Student: The target is MORN repeat-containing protein 2: MMEEGIAKAGETSEVLQISFVFPNGDTYDGECSRSSTGAIERSGMGVNRGPKGMTYTGSWKKDRMHGLGKLEHPSGAMYEGEFIGNKFHGRGTYTFPDGTQYVGNFIENKMIGEGEYVDANKLQWKGSFHHKAAPGLKLRLKM

The starting nanobody, numbered sequentially, is: QVQLQESGGGLVQAGGSLRLSCAASGNISRNYYIGWYRQAPGKEREFVAAILGSSFTDYADSVKGRFTISRDNAKNTVYLQMNSLKPEDTAVYYCASANSKYWGQGTQVTVSS

Modelled complex:
């Protein structure tokens, strides 16, 4: 994937910052680390941009979105919050293409448990969510 | 170009507290995702805490419950409040935004036993 060559300095303040274009057309600007097999992988802070306009800004671990981040789709769909292994997982806010929002908890890209829905008129609706489909759920399938 | 300036480091006894500051110059939008990292001598830089927007925060397990990240958008500054400091927290601390190409000099934190 990426070339070997990250120098390990004994000095502090050095950060490996890379720019890379993946075979699928994604571009990445950010930090990297070396895997156990020696391969270079996205790790730390970075921005990944897809060829169709998807943008992820945030934390990476072992070449996956992990930790805090923001994933934006050109349709206006957006997720801000916690990620595990490229999936929405934990607390977050999902903004649908029409501007309505879910604020609450996610497991494996799905809204679950207690949360709040903000409708088109900015009215807030609280309730329990159990993997119900929403206008933006196709976003997780296209990542 | 994004410029981030760390400050607030120093020498403190174990159990003490310090507050680090990460001041950003220029466009406030550069301050949307800010992470704190640290590097002890001879070790790789490690994640400490991050803040996304105004409300989402994350912490390394080793500092959870002791450190708090926050931001003051009026001052274009992100803070790291470090409580219950341990000698293992001794390191140079750095802040960076998601699209920074260059990290600053950092600020030294030394925790004596």

Tutor: Every structure and binding outcome here is computed, not measured.

Student: The first trial is Y32I. The binder's Tyr32, in CDR1, rests against the target's Lys70 and hydrogen-bonds to Glu80. Is predicted binding lost?

Tutor: No, it's gained, and the change is kept. Ile32 still touches Lys70 and adds the target's Thr57. The hydrogen bond seems dispensable, perhaps offset by that nonpolar contact.

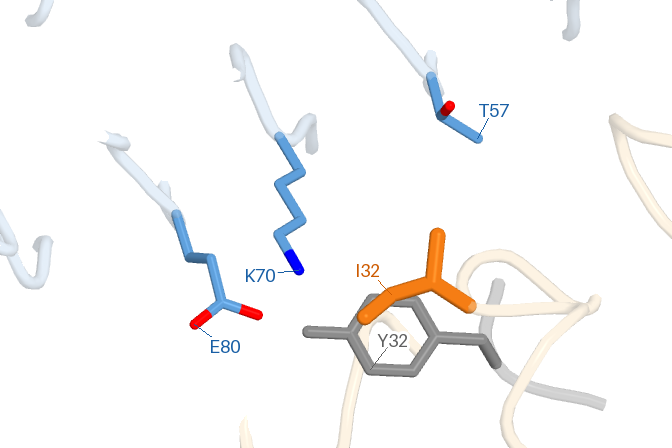
Y32I near Thr57, Lys70 and Glu80, with the old side chain gray, the new one orange and target residues blue. Dashes in these pictures mark polar contacts in a single prediction; the description keeps to bonds found in a majority of the models.

Student: Next come Y33L and A98P. Tyr33 touches the target's Met45 and Gly58 and hydrogen-bonds to Ser59; Ala98, in CDR3, meets Met45 and Gly46. Is this a poorer binder than the best design so far?

Tutor: No, it is predicted to be better, and both changes stay. The pose shifts: Leu33 covers Met45, Gly58 and Leu68, while Pro98 adds the target's Thr57, which Ile32 releases. Nonpolar side chains plausibly suit these exposed strands, though neither change can take sole credit.

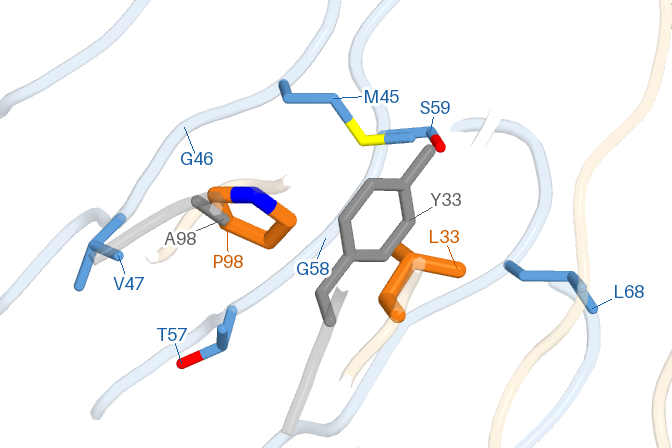
Y33L and A98P beside the target's Met45, Gly46, Thr57, Gly58 and Leu68.

Student: Do L33G and S97T improve binding? Leu33 has those new contacts, and Ser97 only grazes the target's Met45.

Tutor: No, a large predicted regression, with no reliable pose. Removing leucine probably leaves a hole in the interface, although S97T may contribute.

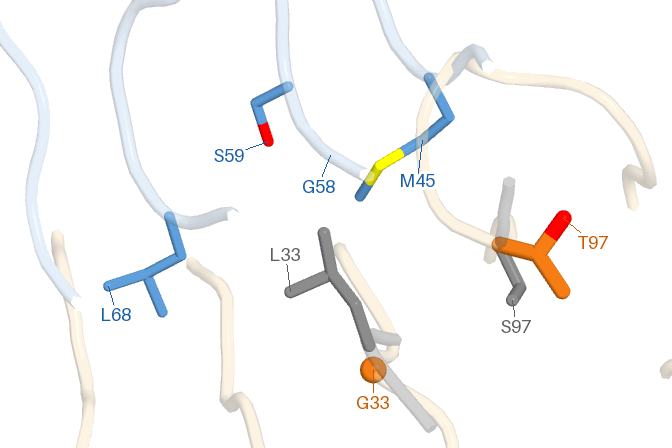
L33G and S97T, overlaid on the earlier pose, near the target's Met45, Gly58 and Leu68.

Student: Gly35, in CDR1, also just brushes the target's Met45. Is binding lost with G35N?

Tutor: Yes, predicted binding declines. Asn35 presses against Met45, but the pose moves, separating Leu33 from Met45 and the framework's Trp103 from the target's Glu31. Those losses may outweigh the gain.

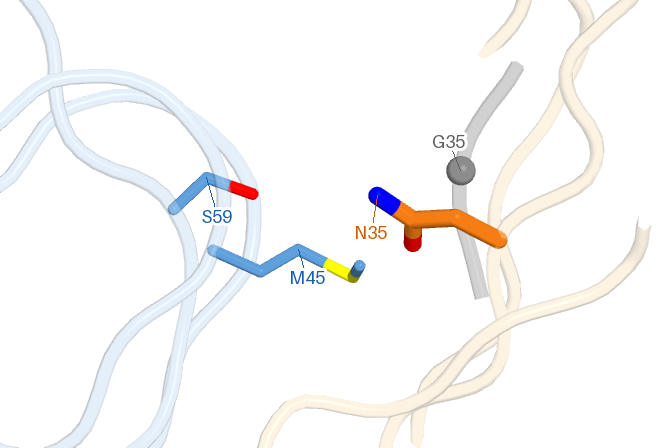
G35N beside the target's Met45 and Ser59.

Student: L33S and A96V replace the leucine on the target's Met45, Gly58 and Leu68, and a CDR3 alanine skimming Met45. Is that a poorer binder?

Tutor: Yes, poorer in the model. It docks differently, with Val96 on Met45 and Ser33 touching Leu68 and hydrogen-bonding to Glu80. These polar bonds seemingly cannot replace leucine's coverage.

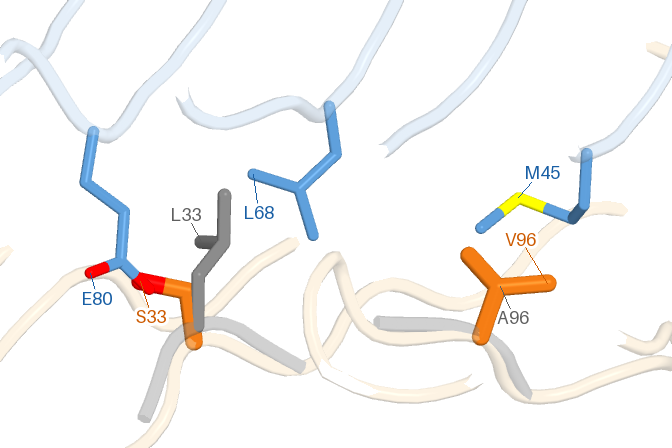
L33S and A96V near the target's Met45, Leu68 and Glu80, with the old binder overlaid on the new pose.

Student: Now F56Y with P98A. Phe56, in CDR2, lies against the target's Leu68, Gly81, Arg91 and Gly92; Pro98 against Met45, Gly46 and Thr57. Is this an improvement?

Tutor: No, a large computed regression. Tyr56 adds hydrogen bonds to Thr93 and the Gly92 and Thr93 backbone, but the pose shifts and Ala98 barely reaches the target. Losing proline's snug fit may be the cost.

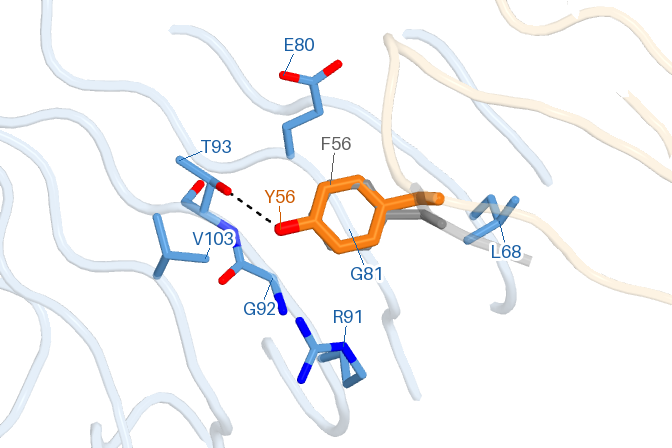
F56Y among the target's Leu68, Gly81, Arg91, Gly92 and Thr93.

Student: Is binding lost when P98A comes with D58R instead? The binder's Asp58, in CDR2, touches the target's Leu68.

Tutor: Yes, it is expected to decline. Arg58 adds the target's Gly67 and Phe56 gains Thr93, but Ala98 lacks proline's contact with Thr57. Suspicion again falls on P98A, without isolating it.

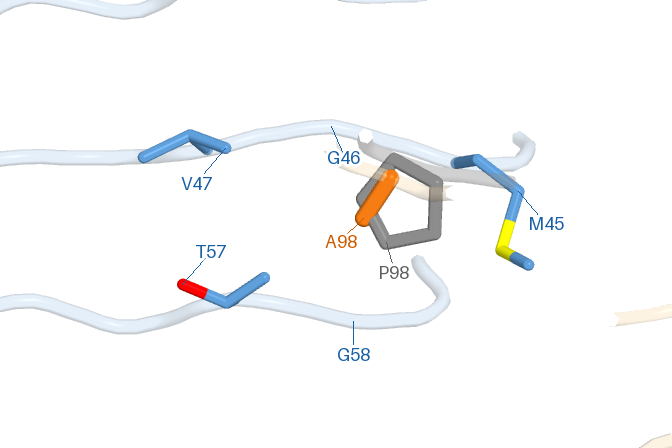
P98A beside the target's Met45, Gly46 and Thr57.

Student: Ser100, in CDR3, has no consistent target contact. Is S100R a poorer binder?

Tutor: No, an equivalent one by prediction, so serine stays. Arg100 finds no stable partner either, which probably explains it.

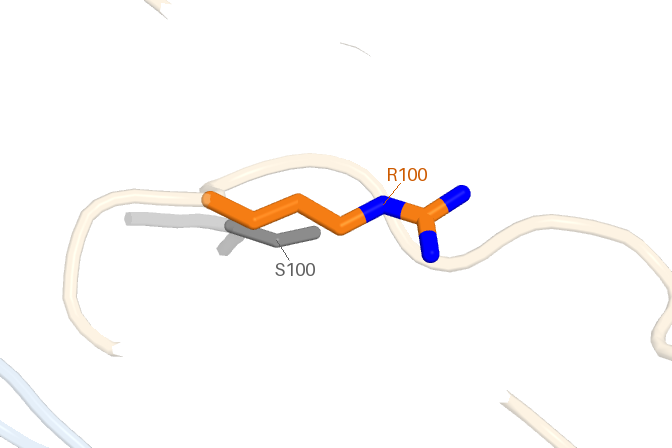
S100R, with no target residue close enough to draw.

Student: Its neighbor Asn99 also lacks a lasting contact. Does N99T improve binding?

Tutor: No; modelled binding is neither better nor worse. Thr99 grazes the target's Val47 and Thr57, apparently too lightly to matter, and is not kept.

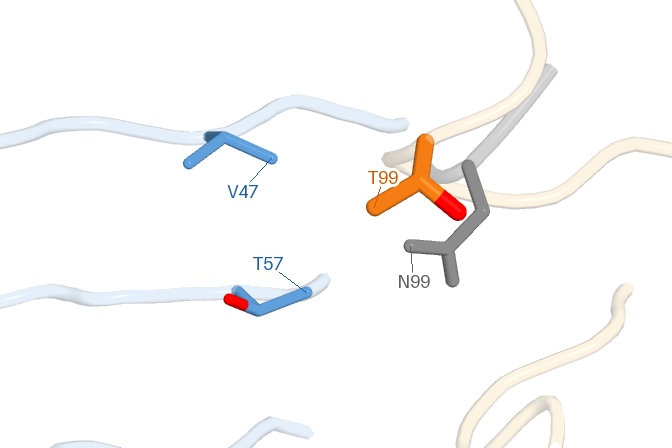
N99T near the target's Val47 and Thr57.

Student: L33F and F56L swap two side chains, one on the target's Met45, Gly58 and Leu68, the other on Leu68, Gly81, Arg91 and Gly92. Is binding lost?

Tutor: Yes, predicted binding falls sharply. Phe33 keeps leucine's partners, but Leu56 touches only Glu80. The pose shifts, moving Trp103 from the target's Glu31 to Met45. A flat ring likely suits the glycine-rich patch under position 56 better.

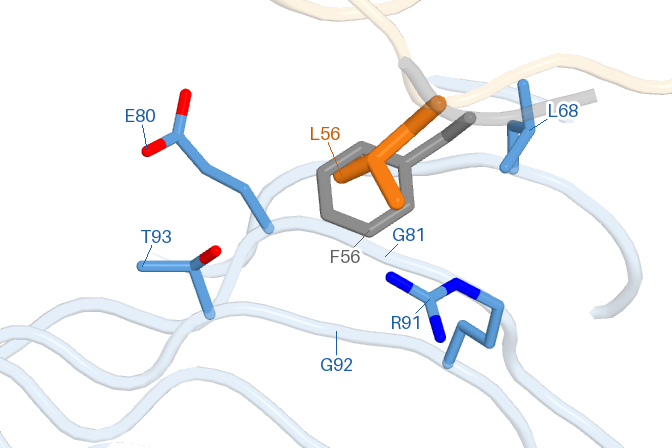
F56L near the target's Leu68, Glu80, Gly81, Arg91 and Gly92.

Student: With G35Y and P98Y, tyrosines replace the glycine skimming the target's Met45 and the proline on Met45, Gly46 and Thr57. Is this a poorer binder?

Tutor: Yes, far poorer by prediction, and no dependable pose emerges. Two bulky rings may overcrowd Met45.

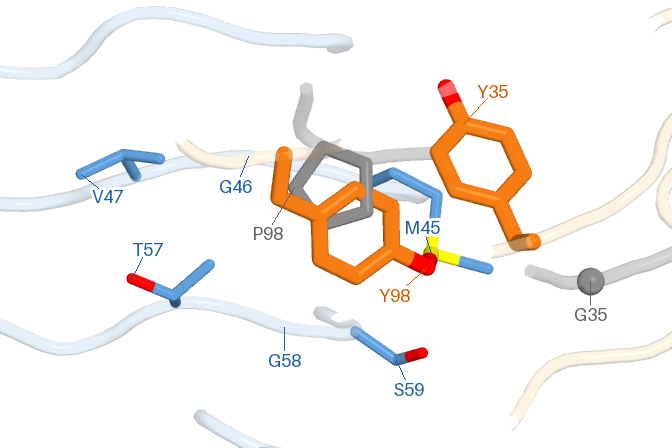
G35Y and P98Y around the target's Met45, Gly46, Thr57 and Ser59.

Student: Do L33I and D58M improve things? Both old residues touch the target's Leu68, and Leu33 also covers Met45 and Gly58.

Tutor: No, a large predicted regression, leaving the pose uncertain. Isoleucine branches nearer the backbone and may fit badly, but methionine could also be responsible.

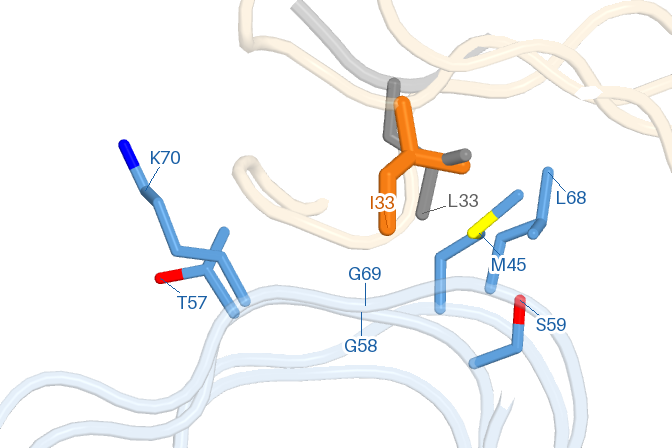
L33I, overlaid on the earlier pose, near the target's Met45, Gly58 and Leu68.

Student: Leu52, in CDR2, sits on the target's Leu68 and Gly69. Is binding lost with L52I?

Tutor: Yes, computed binding declines. Ile52 keeps both partners and adds Glu80, so the contacts don't explain the drop.

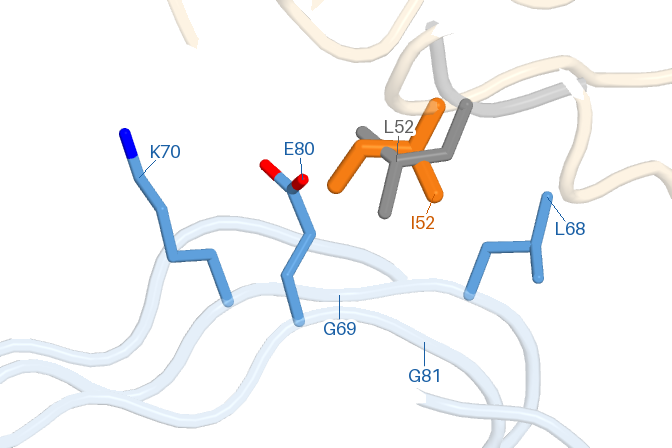
L52I beside the target's Leu68, Gly69 and Glu80.

Student: Next are S55R, F56Y and D58Q, all in CDR2. Ser55 has no steady partner, Phe56 covers the target's Leu68, Gly81, Arg91 and Gly92, and Asp58 touches Leu68. Is this a poorer binder?

Tutor: No, it is predicted to be better, and all three carry forward. Tyr56 keeps the ring's contacts and hydrogen-bonds to Thr93 and the Gly92 and Thr93 backbone. Arg55 also bonds to Thr93, and Gln58 adds Gly67. Polar anchors around preserved packing probably help, though the credit cannot be divided. Unlike the earlier F56Y variant, this one retains Pro98.

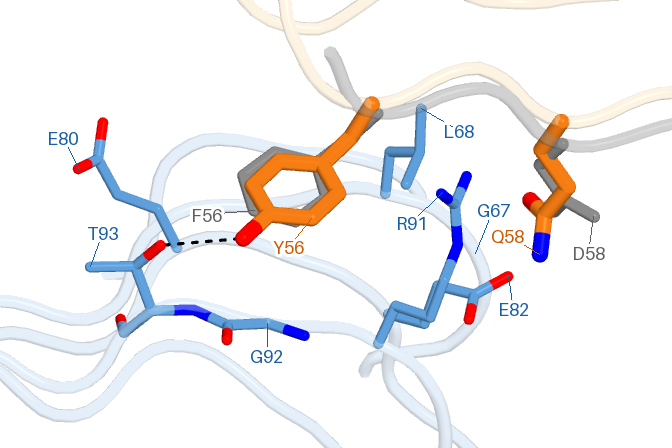
F56Y and D58Q near the target's Gly67, Leu68, Arg91, Gly92 and Thr93.

Student: Do Y56N and Q58Y improve on that? They replace the hydrogen-bonded ring and the glutamine on the target's Gly67 and Leu68.

Tutor: No, a large modelled regression, without a trustworthy pose. Asparagine probably cannot cover the ring's patch, and Tyr58 may add crowding.

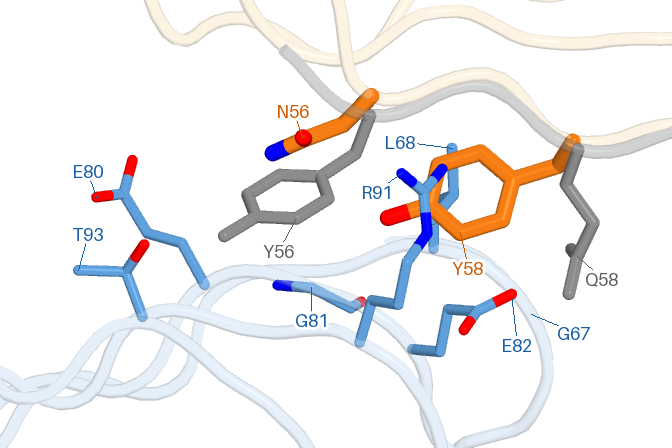
Y56N and Q58Y, overlaid on the earlier pose, near the target's Gly67, Leu68, Arg91 and Thr93.

Student: Ile32 now has no regular target contact. Is binding lost by reverting it with I32Y?

Tutor: No, predicted binding is preserved, and isoleucine stays. Tyr32 is equally unengaged, suggesting this position matters little in the current pose. Elsewhere, the binder's Thr57 backbone bonds to the target's Arg91, and Trp103 meets Val15, without evident benefit.

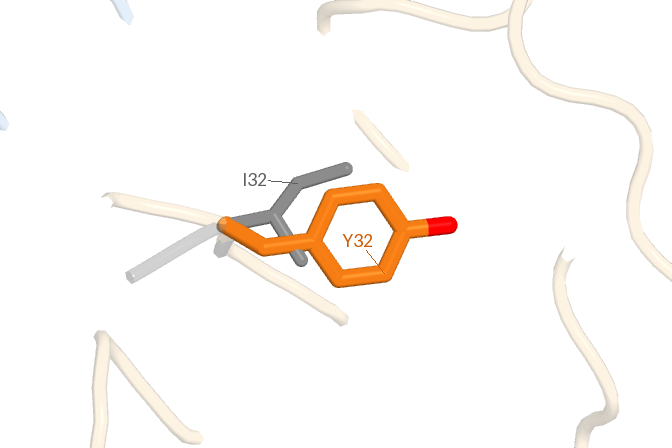
I32Y, with no target residue near enough to draw.

Student: And I32Y with G35N, replacing that idle isoleucine and the glycine brushing the target's Met45? Is it a poorer binder?

Tutor: No, an equivalent one in the predictions, so neither change is kept. Tyr32 remains idle, Asn35 touches Met45 and hydrogen-bonds to Ser59, and Arg55 reaches the target's Val103. G35N was unfavorable earlier, so its effect seems to depend on the surrounding design.

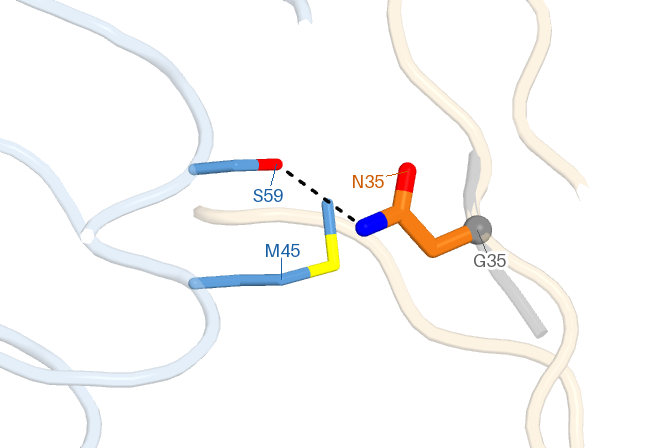
G35N next to the target's Met45 and Ser59.

Student: Which design is best overall?

Tutor: The one carrying Y32I, Y33L, S55R, F56Y, D58Q and A98P. It is predicted to bind far better than the start, with moderate confidence in its interface: QVQLQESGGGLVQAGGSLRLSCAASGNISRNILIGWYRQAPGKEREFVAAILGSRYTQYADSVKGRFTISRDNAKNTVYLQMNSLKPEDTAVYYCASPNSKYWGQGTQVTVSS

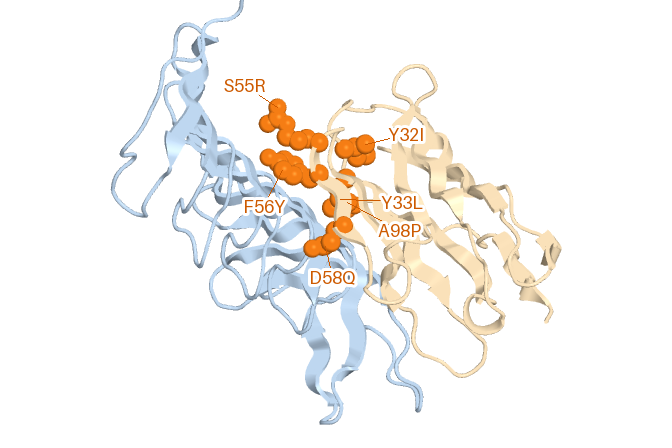
The final complex, with the target pale blue, the binder pale orange and changed side chains as orange spheres.

Student: What does this target want from a binder?

Tutor: The predictions favor close nonpolar packing on the target's Met45, Leu68 and nearby glycines, supplied by the binder's Leu33, Leu52 and Pro98. They favor an aromatic ring at 56, with Tyr56 and Arg55 bonding to the target's Thr93 and Gln58 resting on Gly67 and Leu68. The framework contributes too: Tyr37 meets the target's Met45, Glu44 bonds to Ser13, Arg45 forms a salt bridge with Glu31, and Trp103 bonds to that same glutamate.

The substitutions tried at 99 and 100, and at 32 in the final pose, make little predicted difference. The predictions disfavor isoleucine at 52 and, judging from combined changes, replacing Leu33 or Pro98, removing the ring at 56, or crowding Met45 with bulky side chains.